Fitting a minibinder to a DUF4332 protein

A methionine sits in a loop just past the end of a helix, its long, oily side chain flanked by an asparagine and an arginine. It belongs to our target, a DUF4332 domain-containing protein from Cyanobacteriota.

The target sequence: MASCNWAIADLPGLSEEHQKLLNANDIRTTHQLLLATQSPKAKHDLAAKLQIHPQYVSKWIALADLARLKSVGVEYCGLILHCGIASVPQLAQTPFNRLHQSIVKLHVANMRRRDLAPSVGIVKQWVAEAKNLA

The starting minibinder, 87 residues long: SEEEERKMYFNMIMYYKDFLDKEIYKELSKIFSNPEKAEEFIENKLKKYDSNPEWKEVFKDKDELKEWLKKFIKYLLEFLEEEEKNQ

Predicted complex (target, then binder):
Amino acid sequence: MASCNWAIADLPGLSEEHQKLLNANDIRTTHQLLLATQSPKAKHDLAAKLQIHPQYVSKWIALADLARLKSVGVEYCGLILHCGIASVPQLAQTPFNRLHQSIVKLHVANMRRRDLAPSVGIVKQWVAEAKNLA
Amino acid sequence: SEEEERKMYFNMIMYYKDFLDKEIYKELSKIFSNPEKAEEFIENKLKKYDSNPEWKEVFKDKDELKEWLKKFIKYLLEFLEEEEKNQ
């Protein structure tokens, strides 16, 4: 299964300032971000170079990694991250029914409008794709 | 455990922060800081329980949903308070 590559500007939850910082340092895609941060040292070095807290880089790595899955993309990487899953390997080891239950709980508290929670079938597909890519 | 539960709620709340604009975030604070509005929010969700089959798969009954919502409100207010301290 091919790994999806996105422009940094397509990732959810990054400020325009952070997008500009990454672009100015030749990180314009999720693939480039992941290549630049393949070790704890590389992650810390990037955060130091950008003069930001390392937890921002950790969040961006998680979003970029999850977005590699075709059925997840930039649409669902933020949702999955905020269910407590920060990587494709972690998603691959997550029971899909437990993940779906977490998503339903998050959508129960939705205040603004009713967006449809991803079906259990879509969540099962995320986990299956994670297992194939991991 | 209560620490794992707190972490779960904080992750969910950060989802709203990450994907909601500042006006929605302020609206959450206003609603849950007012006991009458918080109670109305809970009652409105309880009314929807029977028409949402996926909710019935997650929450055994309306009492479980109500307790979950009370905890959501509790942890949202704690999250907002911690964010103010970190400013």
């Amino acid at each position: 299964m091919a790994s999806c590559n996105w422009a940094i500007a397509d990732l959810p939850g990054l400020s325009e300032e952070h997008q500009k910082l990454l672009n100015a340092n030749d990180i314009r895609t999720t693939h480039q971000l992941l290549l630049a941060t393949q070790s704890p040292k590389a992650k810390h070095d990037l955060a130091a170079k950008l003069q930001i807290h390392p937890q921002y880089v950790s969040k961006w790595i998680a979003l970029a990694d999850l977005a590699r899955l075709k059925s997840v993309g930039v649409e669902y990487c933020g949702l999955i991250l905020h269910c407590g899953i920060a990587s494709v390997p972690q998603l691959a080891q997550t029971p899909f029914n437990r993940l779906h239950q977490s998503i339903v709980k998050l959508h129960v508290a939705n205040m603004r409008r009713r967006d449809l929670a991803p079906s259990v079938g879509i969540v099962k597909q995320w986990v299956a794709e994670a297992k194939n890519l991991a | 455990s209560e620490e794992e539960e707190r972490k779960m709620y904080f992750n969910m709340i950060m989802y709203y922060k990450d994907f909601l604009d500042k006006e929605i975030y302020k609206e959450l604070s206003k609603i849950f800081s007012n006991p009458e509005k918080a109670e109305e929010f809970i009652e409105n969700k309880l009314k929807k329980y029977d028409s949402n089959p996926e909710w019935k798969e997650v929450f055994k009954d309306k009492d479980e949903l109500k307790e979950w919502l009370k905890k959501f409100i509790k942890y949202l207010l704690e999250f907002l308070e911690e964010e103010e301290k970190n400013q």

Every structure here is a computer prediction, and every outcome is calculated from its interface rather than measured.

At the start, the binder's second helix lies against that methionine, target M111. Its first helix covers target H82 and L106, while its other helices gather along the target from H100 to M111. Each design makes one change to the running best, which is initially the starting binder.

W68I makes predicted binding much weaker. In the binder's fifth helix, W68 rests against target K105 and A109. With isoleucine there, the model cannot place the binder with confidence, so there are no new contacts to compare. A short, branched side chain probably cannot fill the space left by tryptophan's broad rings.

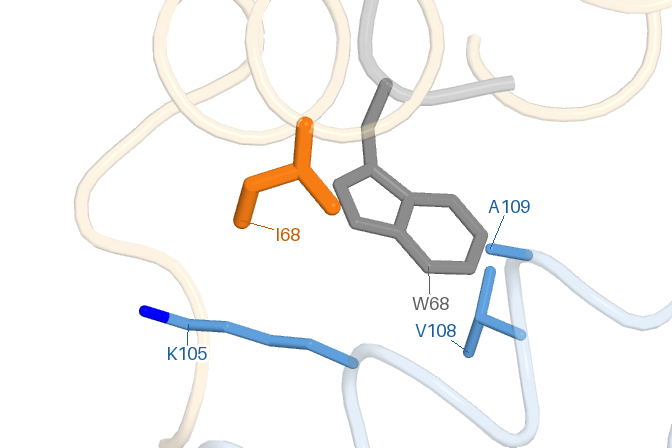
W68I beside target K105, V108 and A109, with the old side chain in gray, the new one in orange and target residues in blue. Dashes in these pictures mark polar contacts in a single prediction; the text counts only contacts that most of the models share.

E57P scores about level with the running best. Both glutamate and proline at this fourth-helix position only graze target Q101. Elsewhere, binder M12 picks up target K105 and binder W55 picks up target V104, to no clear benefit. Proline often disrupts helices but seems tolerated here. The change is not kept.

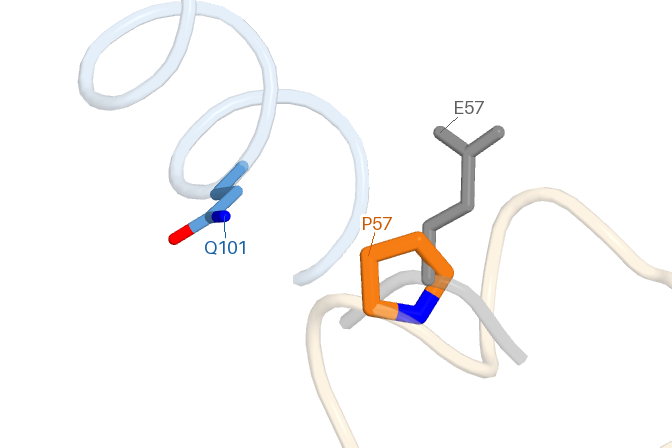
E57P, shown with target Q101.

With M12Q, predicted affinity is essentially unchanged. Glutamine lies against target L106 from the first helix, just as methionine does, and binder E54 gains a contact with target V104. Both side chains are long and flexible, so shape may matter more here than oiliness. The running best keeps its methionine.

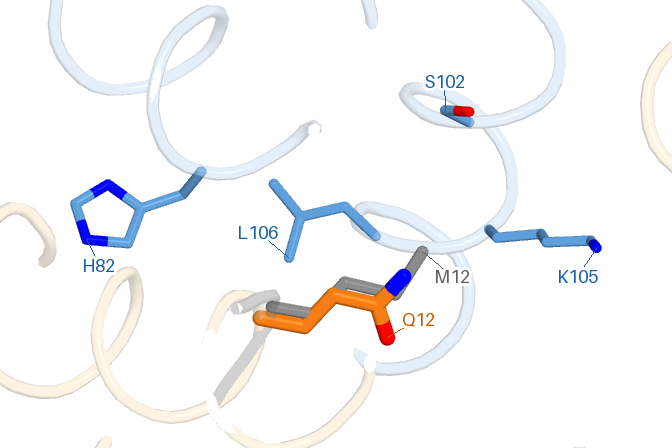
M12Q among target H82, S102, K105 and L106.

F72W leaves the modelled interaction about as strong as before. Either aromatic side chain reaches from the fifth helix to target A109. With the larger one, binder Y16 and F41 lose touch with that alanine, and binder F19 with target G78. The interface appears to absorb the bulk without profiting from it, and phenylalanine stays.

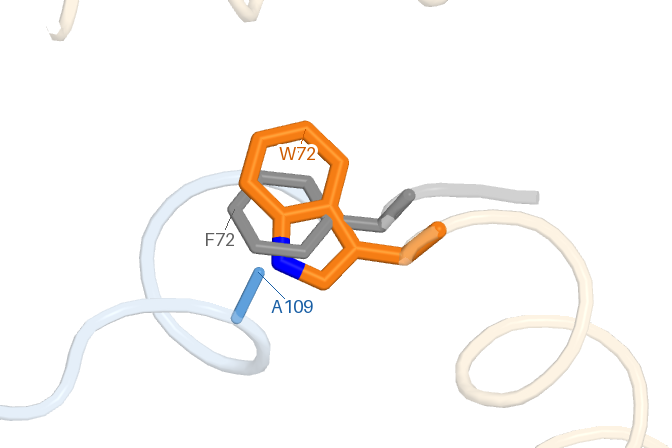
F72W next to target A109.

E84K scores above the running best and is carried forward. Neither the glutamate nor the lysine, near the end of the fifth helix, makes a lasting contact with the target, so contacts do not explain the gain. Reversing the charge may ease repulsion in the binder's glutamate-rich tail, and a positive charge generally suits the C-terminal end of a helix.

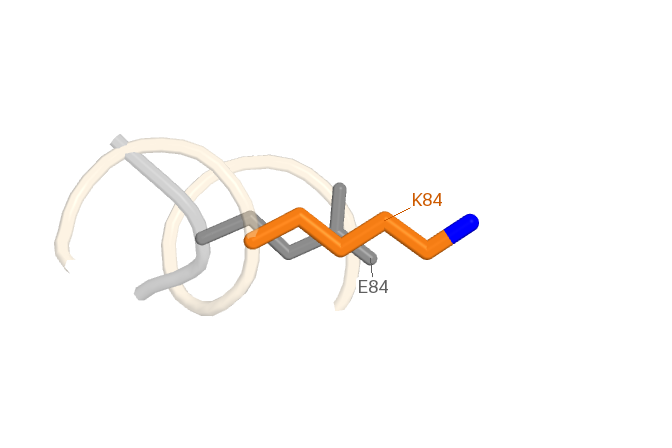
E84K, with no target residue near enough to draw.

Predicted binding becomes much stronger with L76F, which joins E84K in the running best. This fifth-helix position also has no persistent contact with the target, before or after. One possibility is that the larger ring fills out the binder's own packing and steadies the residues that do face the target. With both changes in place, binder F19 touches more of the target than at the start, and binder W68 and L69 meet target V108, though the cause of the gain remains uncertain.

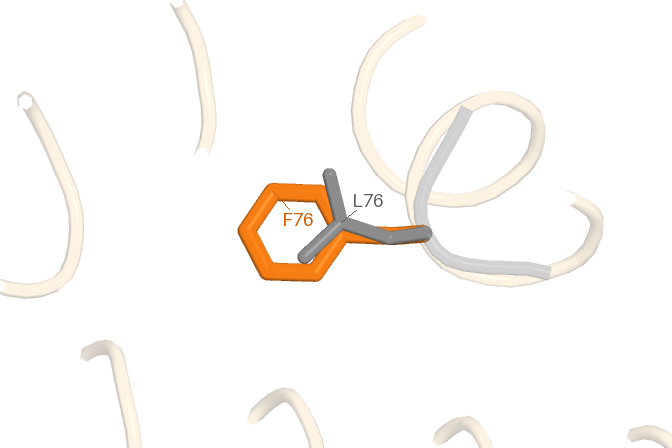
L76F, with no target residue within drawing range.

N11G sends predicted affinity far lower. The asparagine in the first helix leans on target H82, whereas glycine holds no stable contact. Binder F19 also loses target G13, and binder K45 loses target A109. Glycine has no side chain to offer the histidine and tends to loosen helices, and either effect could contribute.

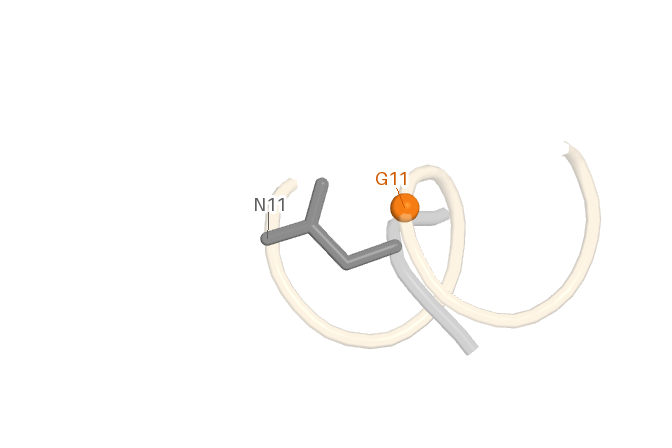
N11G, with the old binder laid onto the new pose and no target residue close enough to show.

The modelled interaction gets much weaker with F19Q. From the end of the first helix, phenylalanine spans target P12, G13, K59, L63, G78 and H82. Glutamine keeps only P12, G78 and H82 of that patch, and farther away binder E54 and F59 part from target V104 and V108, respectively. A polar amide seems a poor substitute for a flat, nonpolar ring that bridges separate stretches of the target chain.

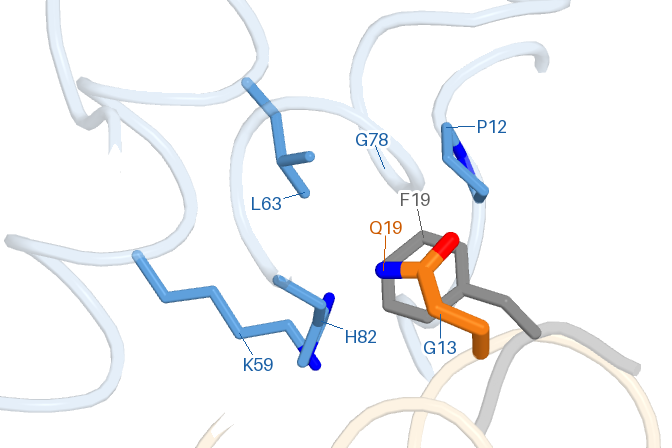
F19Q against target P12, G13, K59, L63, G78 and H82.

K45D makes little difference to predicted binding. The lysine in the third helix hydrogen-bonds to the backbone of target V108 and N110 and lies against A109, while aspartate merely brushes V108 and A109. Other contacts rearrange: binder W68, for example, loses target V108 but gains a hydrogen bond to the backbone of target K105, and binder L65 replaces L69 against target V108. These shifts may offset the lost bonds. Lysine stays in the running best.

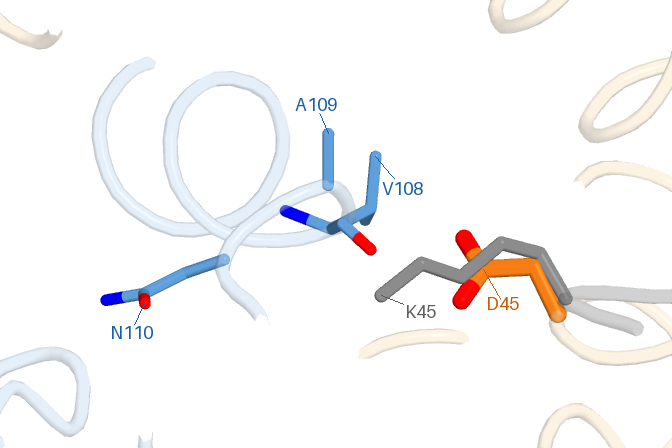
K45D near target V108, A109 and N110.

By the model, N11S is about as likely to bind as the running best. Where asparagine rests against target H82, serine forms a hydrogen bond to that residue's backbone. Set beside the glycine result, this suggests that a small polar side chain is enough here, whether it serves by holding the histidine or by keeping the helix firmer. The change is not adopted.

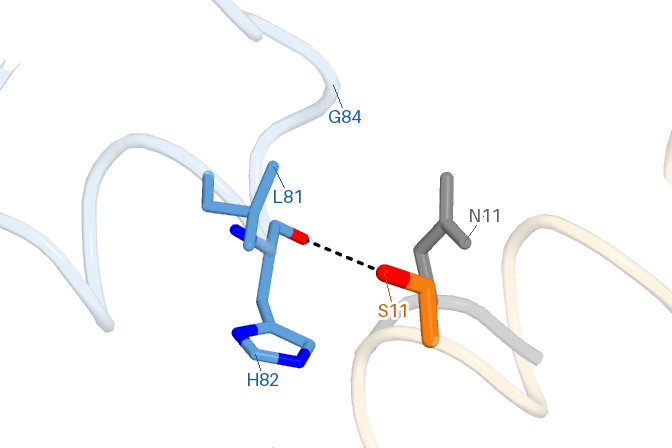
N11S with target L81, H82 and G84.

M12L scores far below the running best. Leucine still touches target L106, as methionine does, and the only contact lost is between binder L69 and target V108, which hardly accounts for so large a drop. Since glutamine is tolerated here in the starting binder, the trouble may be leucine's shape, which branches closer to the backbone and has less reach.

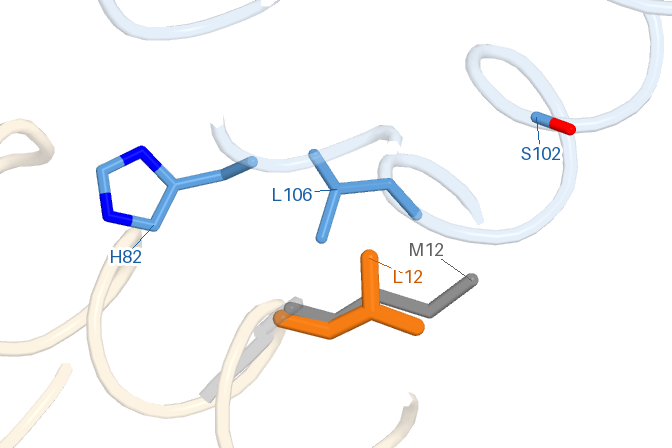
M12L alongside target H82, S102 and L106.

Predicted affinity is lower with L20N. This leucine, in the loop after the binder's first helix, makes only glancing contact with target N110, and asparagine makes none that lasts. With so little changing at the interface, the cost may lie within the binder, where a nonpolar side chain could help seat the first helix against the second.

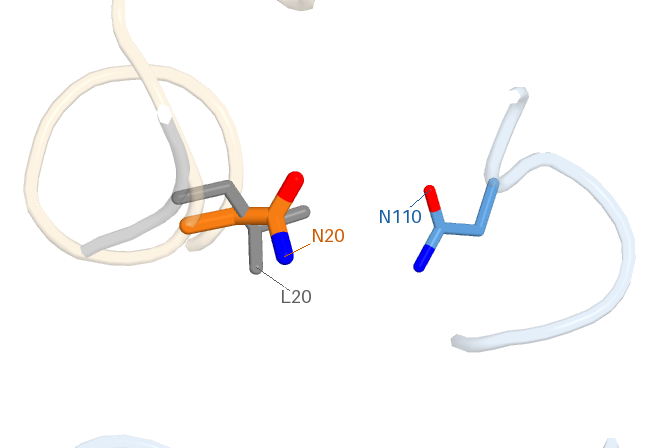
L20N beside target N110.

Y16F makes the binder much less likely to bind, by the model. The first-helix tyrosine presses against target L106, A109 and N110 and hydrogen-bonds to the backbone of L106 and N110. Phenylalanine preserves the packing but, lacking the hydroxyl, loses the bonds. Binder W68 gains target A109, while binder K45, E54 and F59 all shed contacts. The hydroxyl probably anchors the binder where the target's helix ends and leaves backbone groups in need of partners.

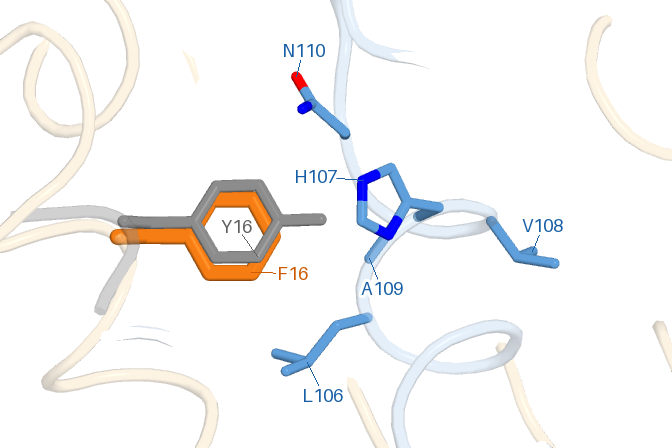
Y16F along the target segment from L106 to N110.

With L28F, the modelled interaction gets weaker. Leucine in the second helix touches target M111, and phenylalanine touches both M111 and A109. Binder F41 also gains target M111, and binder L65 gains target V108. The added contacts do not explain the decline, although the rigid ring may crowd its neighbours. Touching more of the target is no guarantee of a better fit.

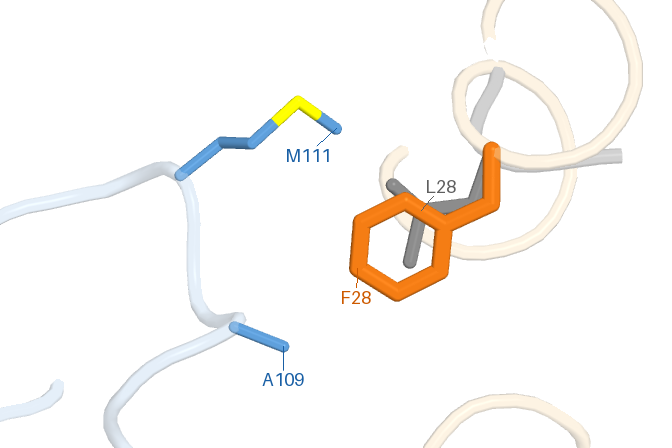
L28F with target A109 and M111.

F19L gives a far lower predicted affinity. Like glutamine at this position, leucine retains target P12, G78 and H82 but no longer reaches G13, K59 or L63. Binder E54 again loses target V104. A polar and a nonpolar replacement give up the same part of the patch, which points to the size and flatness of the ring as the useful features.

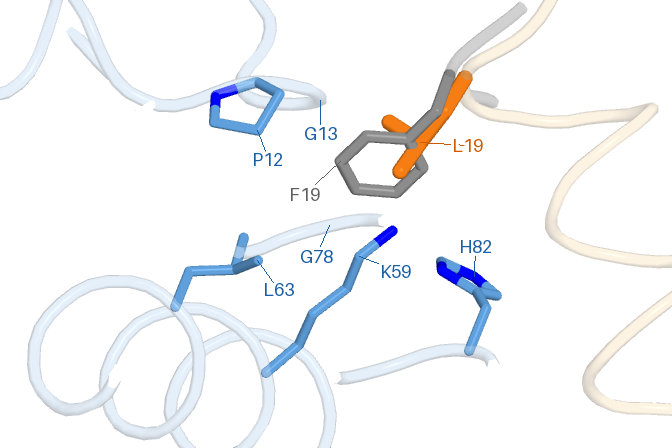
F19L amid target P12, G13, K59, L63, G78 and H82.

Predicted binding is much weaker after I31Y. Both side chains meet target M111 from the second helix, and the losses appear elsewhere: binder E54, F59 and L69 come away from target V104, K105 and V108, respectively. Tyrosine may be too bulky beside the methionine, nudging the rest of the binder off the target helix.

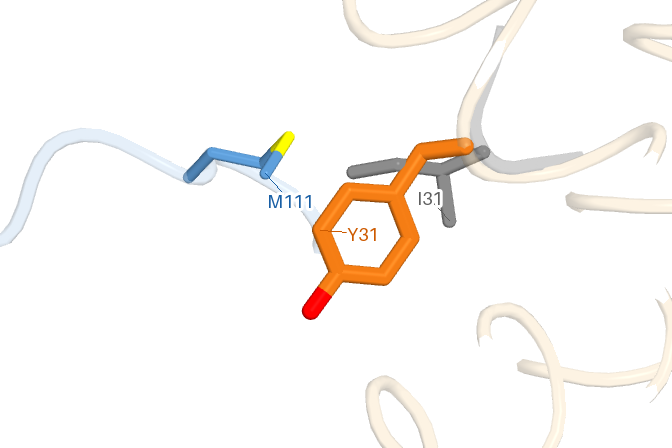
I31Y next to target M111.

Y16T scores far below the running best. Threonine touches target N110 and hydrogen-bonds to it, but gives up tyrosine's backbone bonds and its packing against target L106 and A109. Binder L20 gains target N110, while binder F41 and K45 lose target A109 and binder E54 loses target V104. Together with Y16F, this suggests that the position needs both the hydroxyl and the ring that holds it out to the target backbone.

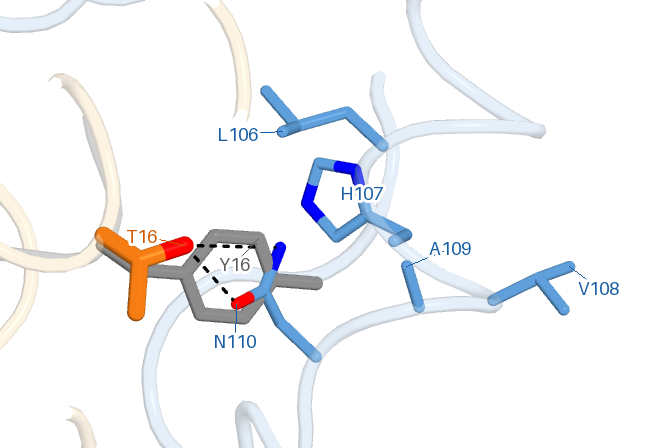
Y16T facing target L106, H107, V108, A109 and N110.

L69W leaves the modelled interaction much weaker. The fifth-helix leucine sits against target V108, and with tryptophan the model finds no reliable arrangement of the complex. No new contacts can be read, but overcrowding is plausible, since binder W55, F59 and W68 already surround that valine.

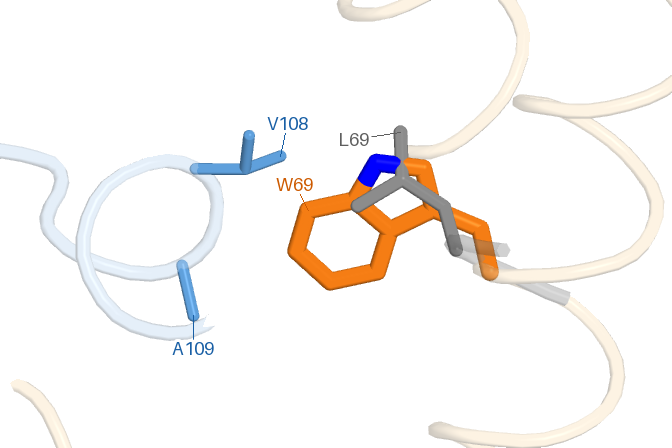
L69W near target V108 and A109.

The best design overall carries just E84K and L76F. It scores far above the starting binder, and its interface is predicted with confidence.

Its sequence: SEEEERKMYFNMIMYYKDFLDKEIYKELSKIFSNPEKAEEFIENKLKKYDSNPEWKEVFKDKDELKEWLKKFIKYFLEFLEEEKKNQ

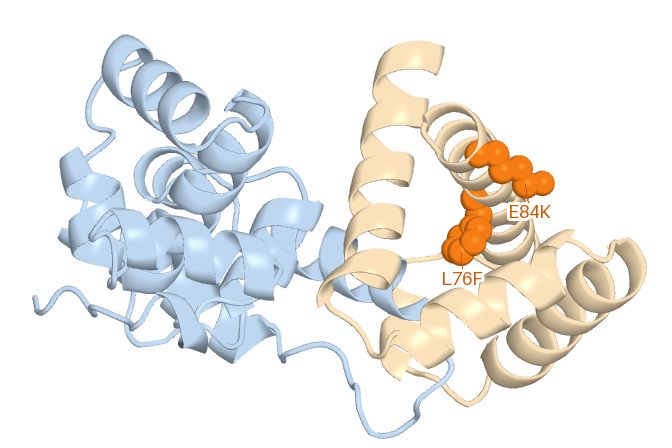
The whole final complex, with the target in pale blue, the binder in pale orange and the side chains changed by E84K and L76F as orange spheres.

For this target, the predictions favor a first helix that presents aromatic side chains: tyrosine at binder position 16 to bond with the backbone of target L106 and N110, and phenylalanine at 19 to cover the patch around target P12, L63 and H82. Nearby, they favor a small polar residue over glycine at binder position 11, and methionine or glutamine over leucine at 12. Binder Y15 and the salt bridge from binder D18 to target K59 also belong to this face, though neither is tested.

Around target M111, the predictions favor moderate aliphatic side chains, leucine at binder position 28 and isoleucine at 31, over aromatic ones. Against target K105 and V108, they favor a large tryptophan at binder position 68 with a smaller leucine at 69. Binder positions 45, 57 and 72 accept the replacements tried without gaining from them.

The things to avoid, by the model, are trimming binder Y16, F19 or W68, adding bulk at 28, 31 or 69, and trading the loop leucine at 20 for a polar asparagine. Both gains come from positions without lasting target contact, so the predictions favor keeping this interface intact and backing it with phenylalanine at binder position 76 and lysine at 84.